# Nanobody replacements against a Flavobacteriaceae cyclic nucleotide-binding protein

A surface that mixes acidic, basic and hydrophobic side chains is difficult to bind: covering its nonpolar patches also takes water away from nearby charges, which then need suitable partners. A cyclic nucleotide-binding domain-containing protein from Flavobacteriaceae posed this problem for a nanobody (VHH). All structures and outcomes described here were computed, and only experiments could confirm them.

Target sequence, possibly a single domain: MRCEGILYKELGEIGLKQEDFKTIIKGYKKIKIKKGDYLIKSGSIVKGYYILISGFLRSFVLDFDGNEVTTNFMVKNDLILEENSFFMQMPTKENIIAVEDCVLWMKDLDTFNNHFRLYEAYREWGRSHLVRNLFALKERTFSMITDKASERYLALLSSRPEIFQKASLKHIASFLGITDSSLSRIRKEI

Starting nanobody: QVQLVESGGALVQPGGSLRLSCAASGFILRVYDVRWYRQAPGKEREWVAYISRFSRYTSYEDSVKGRFTISRDDARNTVYLQMNSLKPEDTAVYYCAKRNITYGSLSSESWGQGTQVTVSS

Predicted structure:
Amino acid sequence: MRCEGILYKELGEIGLKQEDFKTIIKGYKKIKIKKGDYLIKSGSIVKGYYILISGFLRSFVLDFDGNEVTTNFMVKNDLILEENSFFMQMPTKENIIAVEDCVLWMKDLDTFNNHFRLYEAYREWGRSHLVRNLFALKERTFSMITDKASERYLALLSSRPEIFQKASLKHIASFLGITDSSLSRIRKEI
Amino acid sequence: QVQLVESGGALVQPGGSLRLSCAASGFILRVYDVRWYRQAPGKEREWVAYISRFSRYTSYEDSVKGRFTISRDDARNTVYLQMNSLKPEDTAVYYCAKRNITYGSLSSESWGQGTQVTVSS
């Protein structure tokens, strides 16, 4: 399903009028980045949020020893929002890098604030997404405590199978909180 | 083609029993929390029963406790709702839904099409 269709369904269910939908959609601008480019670099203050139209992105931080630890993968139709920097206008700790060439829609902060002020359905859509993201983050936190590594692997494979086609085992292992060797062993057992 | 299909709804008499099925295709259902909801005519959709991913625990809305049992068959990729001691107040379209737990996804919770349960004499 195209991004427009998903947004039309979500905003339409909240009661957004067709004319207002067109205005909200026109507030996005298309951007392209190449494999290896940073969408967001640690220490920067983000200027907007994004929707991934095509491609594949990875977010990561550096640990104490300077090693990359993957914090998220982004696939087609994901909303990409670094909340700390976007809402608080503080430097982000995260890097977001293109694993392959990407096309994104970007809505800058000023346009977001304007649409947020003008459209009740857009406010409710935003609130709903933030709540869902909060639940997803809490579930990730709990899964690191309550689930076996094999269960976290299986959940990731079921929900985002394209990650295993596009990301390295090293990056997947760091996202799951395990070593490369543990991941290799889990993959053989399943 | 990711989908949930509810089945098993029927017309039954008060005190009767039904078992509803929520069959998944295109994904692994056991890794998701699954909920049953119901919607009576003119009313809002209400939660009925819940089973956690990997079947670690279940919970129920108060009016169905002791009468309804949610369960999971991982081999058939299906969640069930066993409904006993049915009352006219249980008349509704029953929906199953899985929760998307993926950070950043634009898509909300996936729903089935629903199955009609009618309890009347």
């Amino acid at each position: 399903m195209r991004c427009e269709g998903i947004l039309y369904k979500e905003l339409g269910e909240i009661g957004l009028k067709q004319e207002d939908f067109k205005t909200i959609i026109k507030g996005y601008k298309k951007i392209k980045i190449k494999k290896g480019d940073y969408l967001i670099k640690s220490g920067s203050i983000v200027k907007g949020y994004y929707i991934l139209i095509s491609g594949f992105l990875r977010s990561f931080v550096l640990d104490f020893d300077g090693n990359e630890v993957t914090t998220n993968f982004m696939v087609k139709n994901d909303l990409i929002l670094e909340e700390n920097s976007f809402f608080m206008q503080m430097p982000t700790k995260e890097n977001i890098i293109a694993v392959e060439d990407c096309v994104l829609w970007m809505k800058d902060l000023d346009t977001f604030n304007n649409h947020f002020r003008l459209y009740e359905a857009y406010r409710e859509w935003g609130r709903s997404h933030l709540v869902r993201n909060l639940f997803a983050l809490k579930e990730r936190t709990f899964s690191m405590i309550t689930d076996k590594a094999s269960e976290r692997y299986l959940a990731l494979l079921s929900s985002r199978p394209e990650i295993f086609q596009k990301a390295s085992l090293k990056h997947i292992a760091s996202f799951l909180g395990i070593t490369d060797s543990s991941l290799s062993r889990i993959r053989k057992e399943i | 083609q990711v989908q949930l299909v509810e089945s098993g709804g029927a017309l039954v008499q008060p005190g009767g029993s039904l078992r509803l099925s929520c069959a998944a295709s295109g994904f692994i259902l056991r890794v998701y929390d699954v909920r049953w909801y119901r919607q009576a005519p003119g009313k809002e959709r209400e939660w009925v029963a819940y089973i956690s991913r990997f079947s670690r625990y279940t919970s129920y809305e108060d009016s169905v406790k002791g009468r309804f049992t949610i369960s999971r068959d991982d081999a058939r990729n299906t969640v069930y709702l066993q409904m006993n001691s049915l009352k006219p107040e249980d008349t509704a379209v029953y929906y199953c839904a899985k929760r998307n737990i993926t950070y950043g996804s634009l898509s909300s919770e996936s729903w089935g099409q629903g199955t009609q349960v009618t309890v009347s004499s």

Numbering ran sequentially along each chain, without an antibody scheme. Each mutant was made from the running best and compared with it, and its replacements were kept only if it ranked higher.

## 1. Positions 31 and 100

Replacing valine 31 with isoleucine and asparagine 100 with aspartate gave a mutant that ranked lower than the start. Val31 in CDR1 had rested against target Leu154 and Ala155, while Asn100 in CDR3 had no stable partner. The mutant could not be placed reliably, leaving the cause unclear.

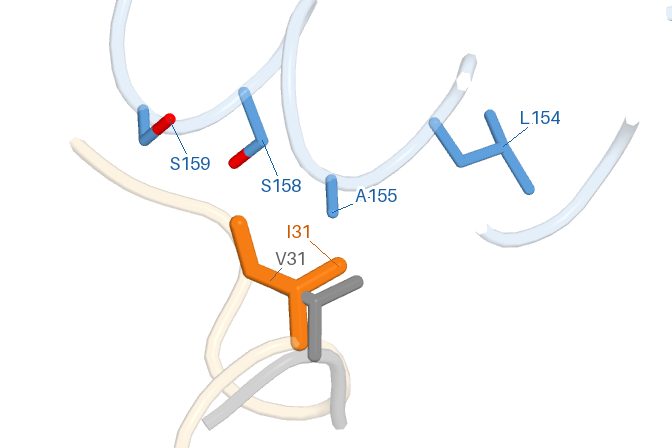
Valine 31 to isoleucine near target Leu154 and Ala155, with the old side chain gray, the new one orange and target residues blue. Only one of the repeated predictions is pictured each time, with dashes for its possible hydrogen bonds; the text counts only contacts that most of the models share.

## 2. Positions 52 and 99

Serine 52 to alanine with arginine 99 to lysine was expected to hurt. Ser52 in CDR2 had made no consistent contact, and Arg99 in CDR3 had lain against target Phe135. No dependable binding arrangement emerged, and neither replacement could be singled out.

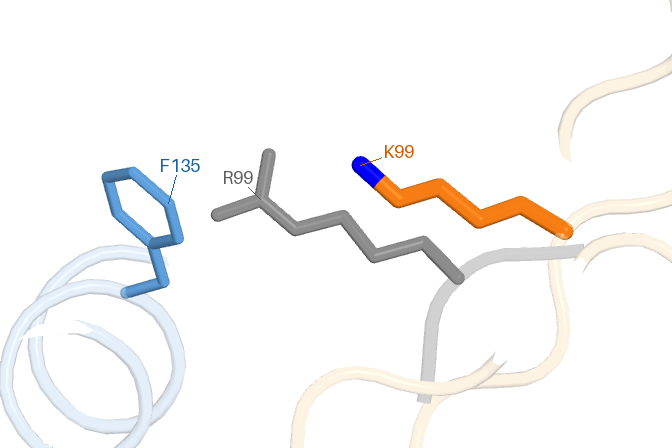
Arginine 99 to lysine beside target Phe135.

## 3. Position 31

With valine 31 to phenylalanine alone, the modelled interface deteriorated. An aromatic ring may have been too bulky for valine's place against target Leu154 and Ala155, although the mutant's position was too uncertain to show this.

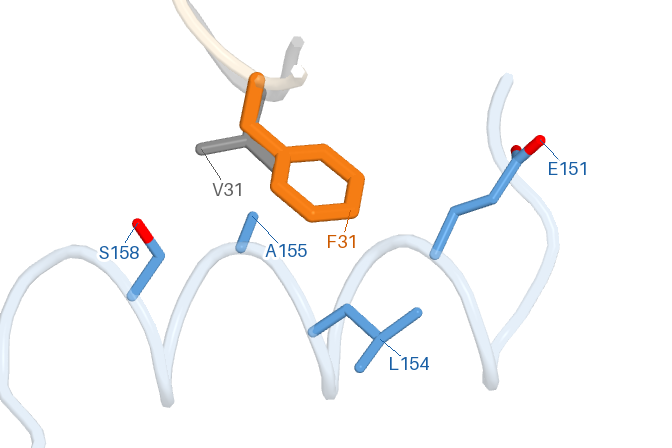
Valine 31 to phenylalanine among target Glu151, Leu154, Ala155 and Ser158.

## 4. Positions 52 and 107

The mutant combining serine 52 to alanine and serine 107 to aspartate ranked lower. Ser52 had lacked a regular partner, and Ser107 in CDR3 had only grazed target Ile6, Glu10 and Arg132. A new carboxylate might have repelled Glu10, but there was no trustworthy complex to support that inference.

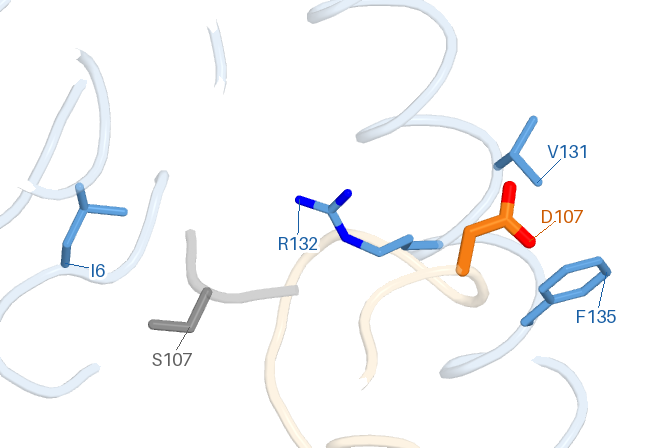
Serine 107 to aspartate, overlaid on the earlier pose near target Ile6, Val131, Arg132 and Phe135.

## 5. Position 104

Glycine 104 to tryptophan was expected to hurt binding. The backbone of Gly104 in CDR3 had hydrogen-bonded to the backbone of target Leu79 and to target Asn133. So close an approach probably left little room for an indole, though the mutant's own contacts remained unresolved.

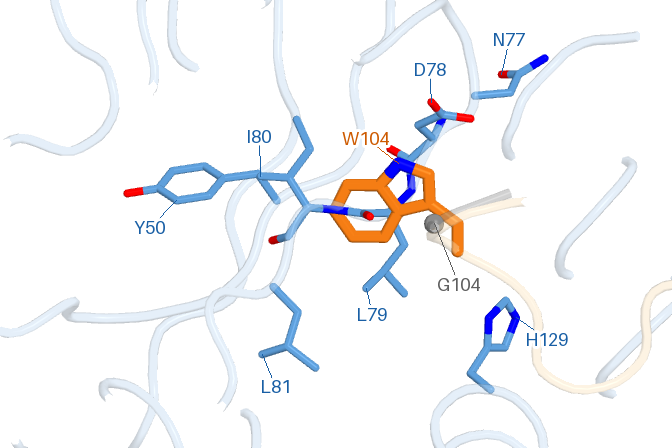
Glycine 104 to tryptophan, overlaid on the earlier pose near target Asp78, Leu79, Leu81 and His129.

## 6. Positions 52 and 53

Serine 52 to alanine with arginine 53 to leucine ranked far higher, and this mutant succeeded the start as the running best. Arg53 in CDR2 had formed salt bridges with target Glu139 and Asp147. The nanobody now shifted, so that Leu53 lay against target Ser128 and Val131 and made a backbone hydrogen bond to Arg127. Ala52 brushed target Glu124, Arg127 and Ser128.

Binder Asp33, previously near the like charge of target Glu139, gained a salt bridge with Arg132 and a hydrogen bond to Ser128. Framework Trp47 met target Glu13, while CDR1 lost contacts with target Leu154 and Ser158. The gain plausibly came from this broader rearrangement, and neither replacement was tested alone.

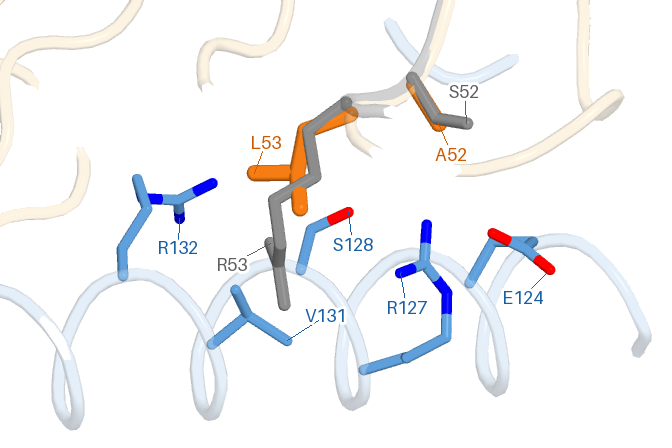
Arginine 53 to leucine and serine 52 to alanine near target Glu124, Arg127, Ser128 and Val131, with the old binder overlaid on the new pose.

## 7. Positions 53 and 103

Leucine 53 to aspartate with tyrosine 103 to glutamine left the ranking about the same, and neither was kept. Asp53 exchanged leucine's contacts for a salt bridge with target Arg127, but sat near the acidic Glu124. Tyr103 in CDR3 had hydrogen-bonded to target Glu83 and contacted Asn133, Ala136 and Leu137, whereas glutamine retained only Leu137. Binder Tyr50 gained a hydrogen bond to target Glu124, so gains and losses may have cancelled.

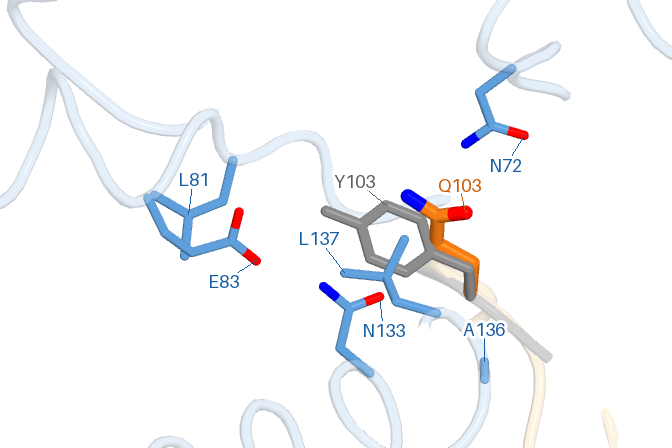
Tyrosine 103 to glutamine among target Glu83, Asn133, Ala136 and Leu137.

## 8. Position 99

Arginine 99 to lysine, this time alone, improved the modelled interface and was carried forward. In the shifted pose, both residues formed a salt bridge with target Glu10 and leaned on target Arg132. Lysine did so without arginine's close approach to the positive charge of Arg132, which probably eased repulsion. Mutant 2 had included the same replacement, but was made from a design in which this position faced target Phe135.

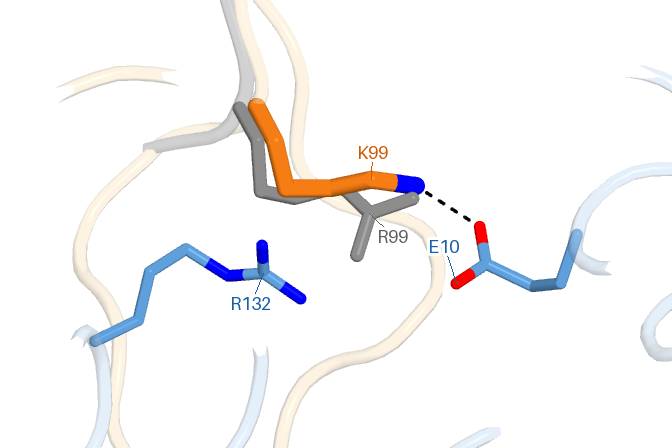
Arginine 99 to lysine with target Glu10 and Arg132.

## 9. Positions 103 and 104

After tyrosine 103 to serine and glycine 104 to arginine, the modelled interface deteriorated sharply. Ser103 kept neither the ring's packing nor its hydrogen bond to target Glu83. Arg104 only skimmed the surface, without glycine's backbone bonds to target Leu79 and Asn133. Neighbouring binder residues Ile101, Thr102 and Leu106 also lost contacts, suggesting that much of CDR3 had loosened.

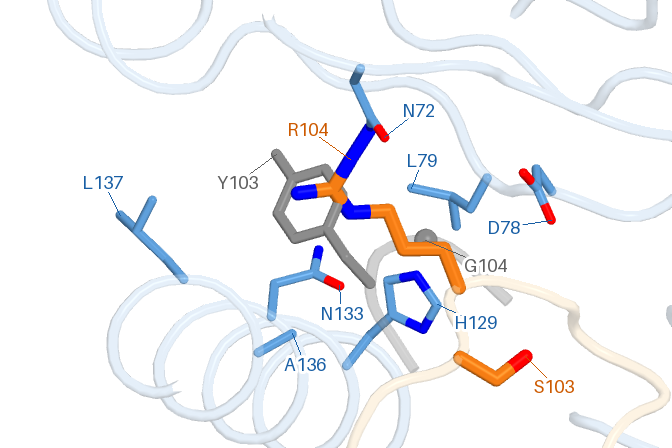
Glycine 104 to arginine and tyrosine 103 to serine near target Leu79, Asn133, Ala136 and Leu137.

## 10. Positions 31 and 99

Valine 31 to isoleucine with lysine 99 to glutamine ranked lower. Ile31 touched target Phe135 just as valine had. Gln99 stayed against target Arg132 but, being neutral, could not keep the salt bridge to Glu10. That loss was a likely contributor, although binder Tyr57 also parted from target Ala121.

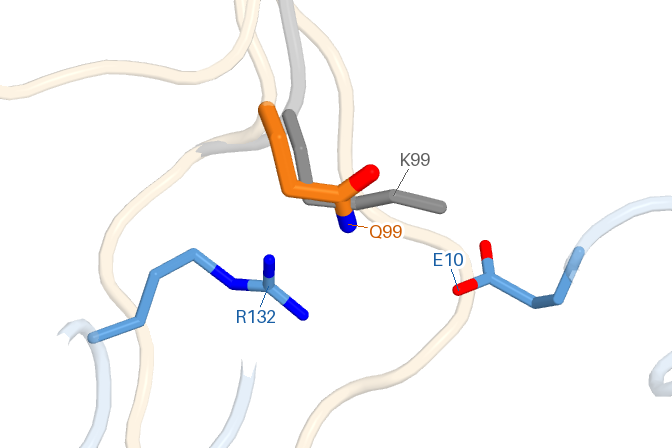
Lysine 99 to glutamine with target Glu10 and Arg132.

## 11. Positions 53 and 102

Leucine 53 to tyrosine with threonine 102 to glutamate was expected to make little difference, so the running best stayed. Tyr53 lay against target Arg127 and Val131 without leucine's backbone hydrogen bond. In CDR3, Glu102 made only glancing contacts where threonine had rested on target Arg160. Binder Asp33 switched its salt bridge from target Arg132 to Arg127, and binder Tyr50 bonded to Glu124, perhaps compensating.

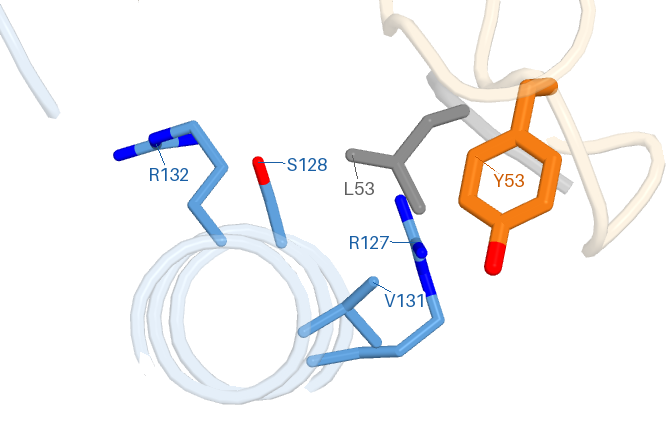
Leucine 53 to tyrosine beside target Arg127, Ser128, Val131 and Arg132.

## 12. Position 105

The single replacement serine 105 to lysine lowered the ranking. Serine had lightly touched target Asn77, Asp78 and His129, while lysine formed salt bridges with Asp78 and Glu162. However, binder Leu53, Ser55 and Thr102 lost contacts with target Ser128, Glu124 and Arg160, respectively, and binder Lys99 neared the charge of Arg132. The new ion pairs apparently did not repay these disturbances.

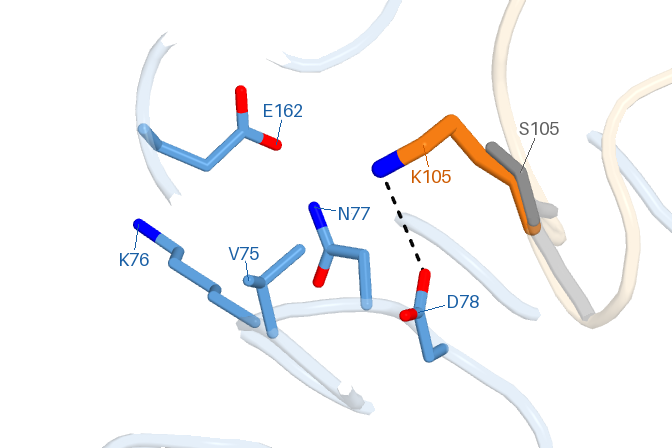
Serine 105 to lysine near target Asn77, Asp78 and Glu162.

## 13. Positions 28 and 99

Isoleucine 28 to alanine with lysine 99 to tyrosine was expected to hurt greatly. Position 28 in CDR1 had no lasting contact before or after. Tyr99 still reached target Glu10 and Arg132, but a hydrogen bond replaced the salt bridge, and binder Leu106 lost target Trp125. This again suggested a need for positive charge at 99, though an effect of Ala28 on loop shape could not be excluded.

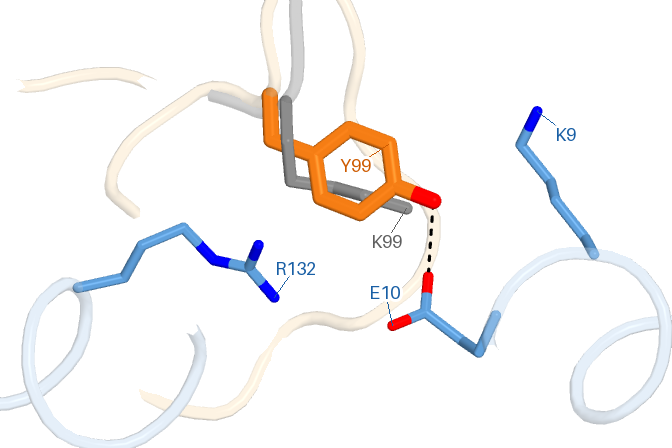
Lysine 99 to tyrosine with target Lys9, Glu10 and Arg132.

## 14. Positions 106 and 109

The mutant carrying leucine 106 to threonine and glutamate 109 to aspartate ranked far lower. Leu106 had nestled among target Ile6, Glu10, Ile51, Asn77, Leu79 and Trp125, with a backbone-to-backbone hydrogen bond to Asn77. The smaller, more polar threonine hardly engaged this largely hydrophobic pocket. Asp109, shorter than glutamate by a methylene, lost the salt bridge to target Lys9. Either CDR3 loss could have contributed.

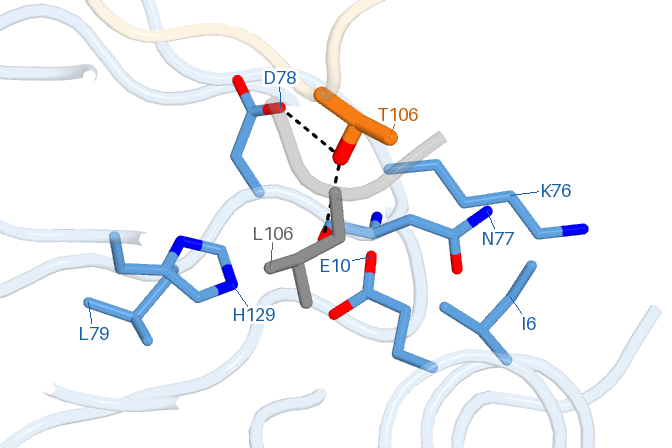
Leucine 106 to threonine among target Ile6, Glu10, Asn77 and Leu79.

## 15. Positions 50 and 58

Tyrosine 50 to tryptophan with threonine 58 to isoleucine was expected to help, and both CDR2 replacements entered the running best. Trp50 kept tyrosine's contact with target Ile14 and also covered Glu124, while position 58 had no steady partner in either form. Binder Ser107 settled against target Asn77, although binder Val31 left Phe135 and binder Trp47 and Ser55 lost hydrogen bonds. The larger ring offered a plausible explanation, but Ile58 may have acted indirectly.

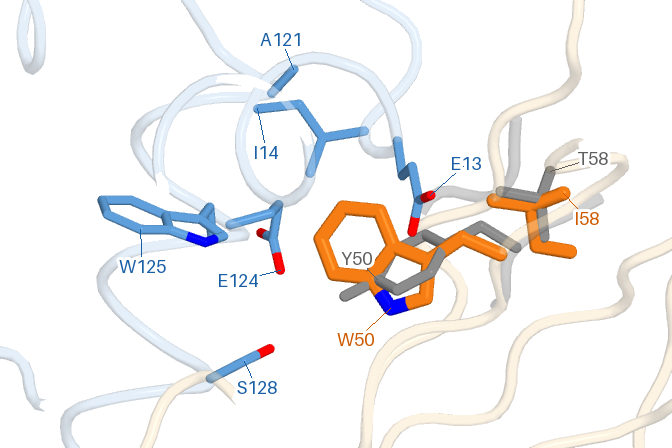
Tyrosine 50 to tryptophan and threonine 58 to isoleucine, with target Glu13, Ile14, Ala121 and Glu124.

## 16. Positions 53 and 59

With leucine 53 to threonine and serine 59 to tryptophan, the modelled interface deteriorated severely. Leu53 had engaged target Arg127, Ser128 and Val131, and Ser59 in CDR2 had hydrogen-bonded to the backbone of target Ile14. The mutant had no reliable placement. Earlier tolerance at 53 cast suspicion on the bulky Trp59, without establishing it as the cause.

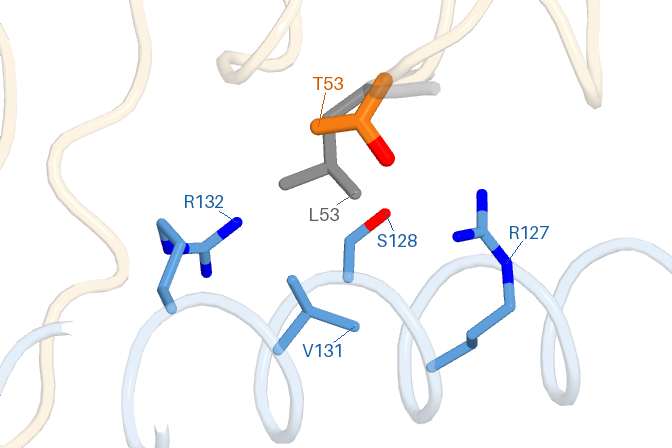
Leucine 53 to threonine, overlaid on the earlier pose beside target Arg127, Ser128 and Val131.

## 17. Positions 103 and 104

Tyrosine 103 to glycine with glycine 104 to alanine ranked lower. Gly103 lost the bond to target Glu83 and retained only faint contacts. Ala104 preserved the backbone bond to target Leu79 and touched Asp78, but lost the bond to Asn133. The surviving backbone pairing may explain why the decline was smaller than for mutant 9.

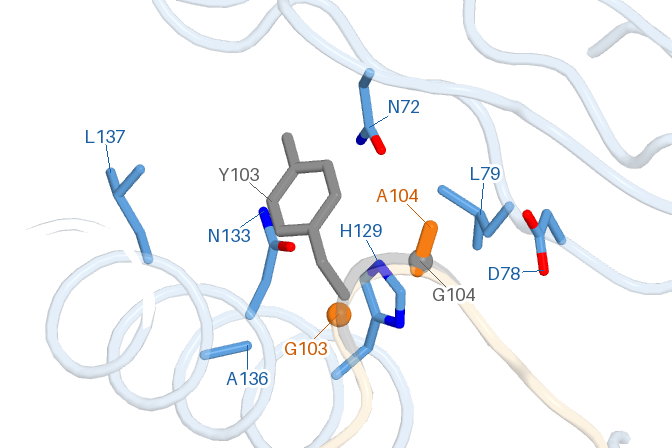
Tyrosine 103 to glycine and glycine 104 to alanine near target Asp78, Leu79, Asn133 and Ala136.

## The resulting design and the target's preferences

Mutant 15 was the best overall and ranked far higher than the start, with a confidently predicted interface. It carried tyrosine 50 to tryptophan, serine 52 to alanine, arginine 53 to leucine, threonine 58 to isoleucine and arginine 99 to lysine.

Final nanobody: QVQLVESGGALVQPGGSLRLSCAASGFILRVYDVRWYRQAPGKEREWVAWIALFSRYISYEDSVKGRFTISRDDARNTVYLQMNSLKPEDTAVYYCAKKNITYGSLSSESWGQGTQVTVSS

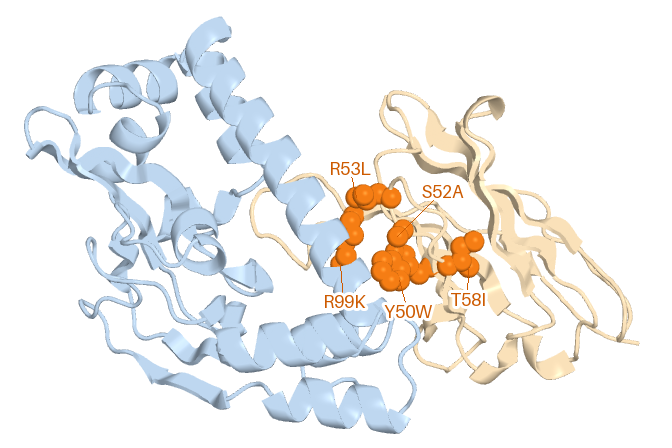
The whole final complex, with the target pale blue, the binder pale orange and side chains that differ from the start as orange spheres.

The predictions favored a closely fitted CDR3. Lysine suited position 99, pairing with target Glu10 beside Arg132. Tyrosine at 103 supplied a ring for packing and a hydroxyl for target Glu83, and glycine at 104 let the backbone meet target Leu79. Leucine at 106 filled the hydrophobic pocket, and glutamate at 109 reached target Lys9.

Outside CDR3, they favored an acid at 33 facing target Arg132, a large aromatic at 50 over target Ile14 and Glu124, and a small hydrogen-bonding residue at 59. With alanine at 52, position 53 accommodated leucine, aspartate or tyrosine. Many of these preferences rested on paired replacements or on contacts alone.

The changes to avoid, by these predictions, were bulk at 104, neutral residues at 99, very small residues at 103, shortening 106 and 109 together, and adding a salt bridge at 105 at the expense of existing contacts.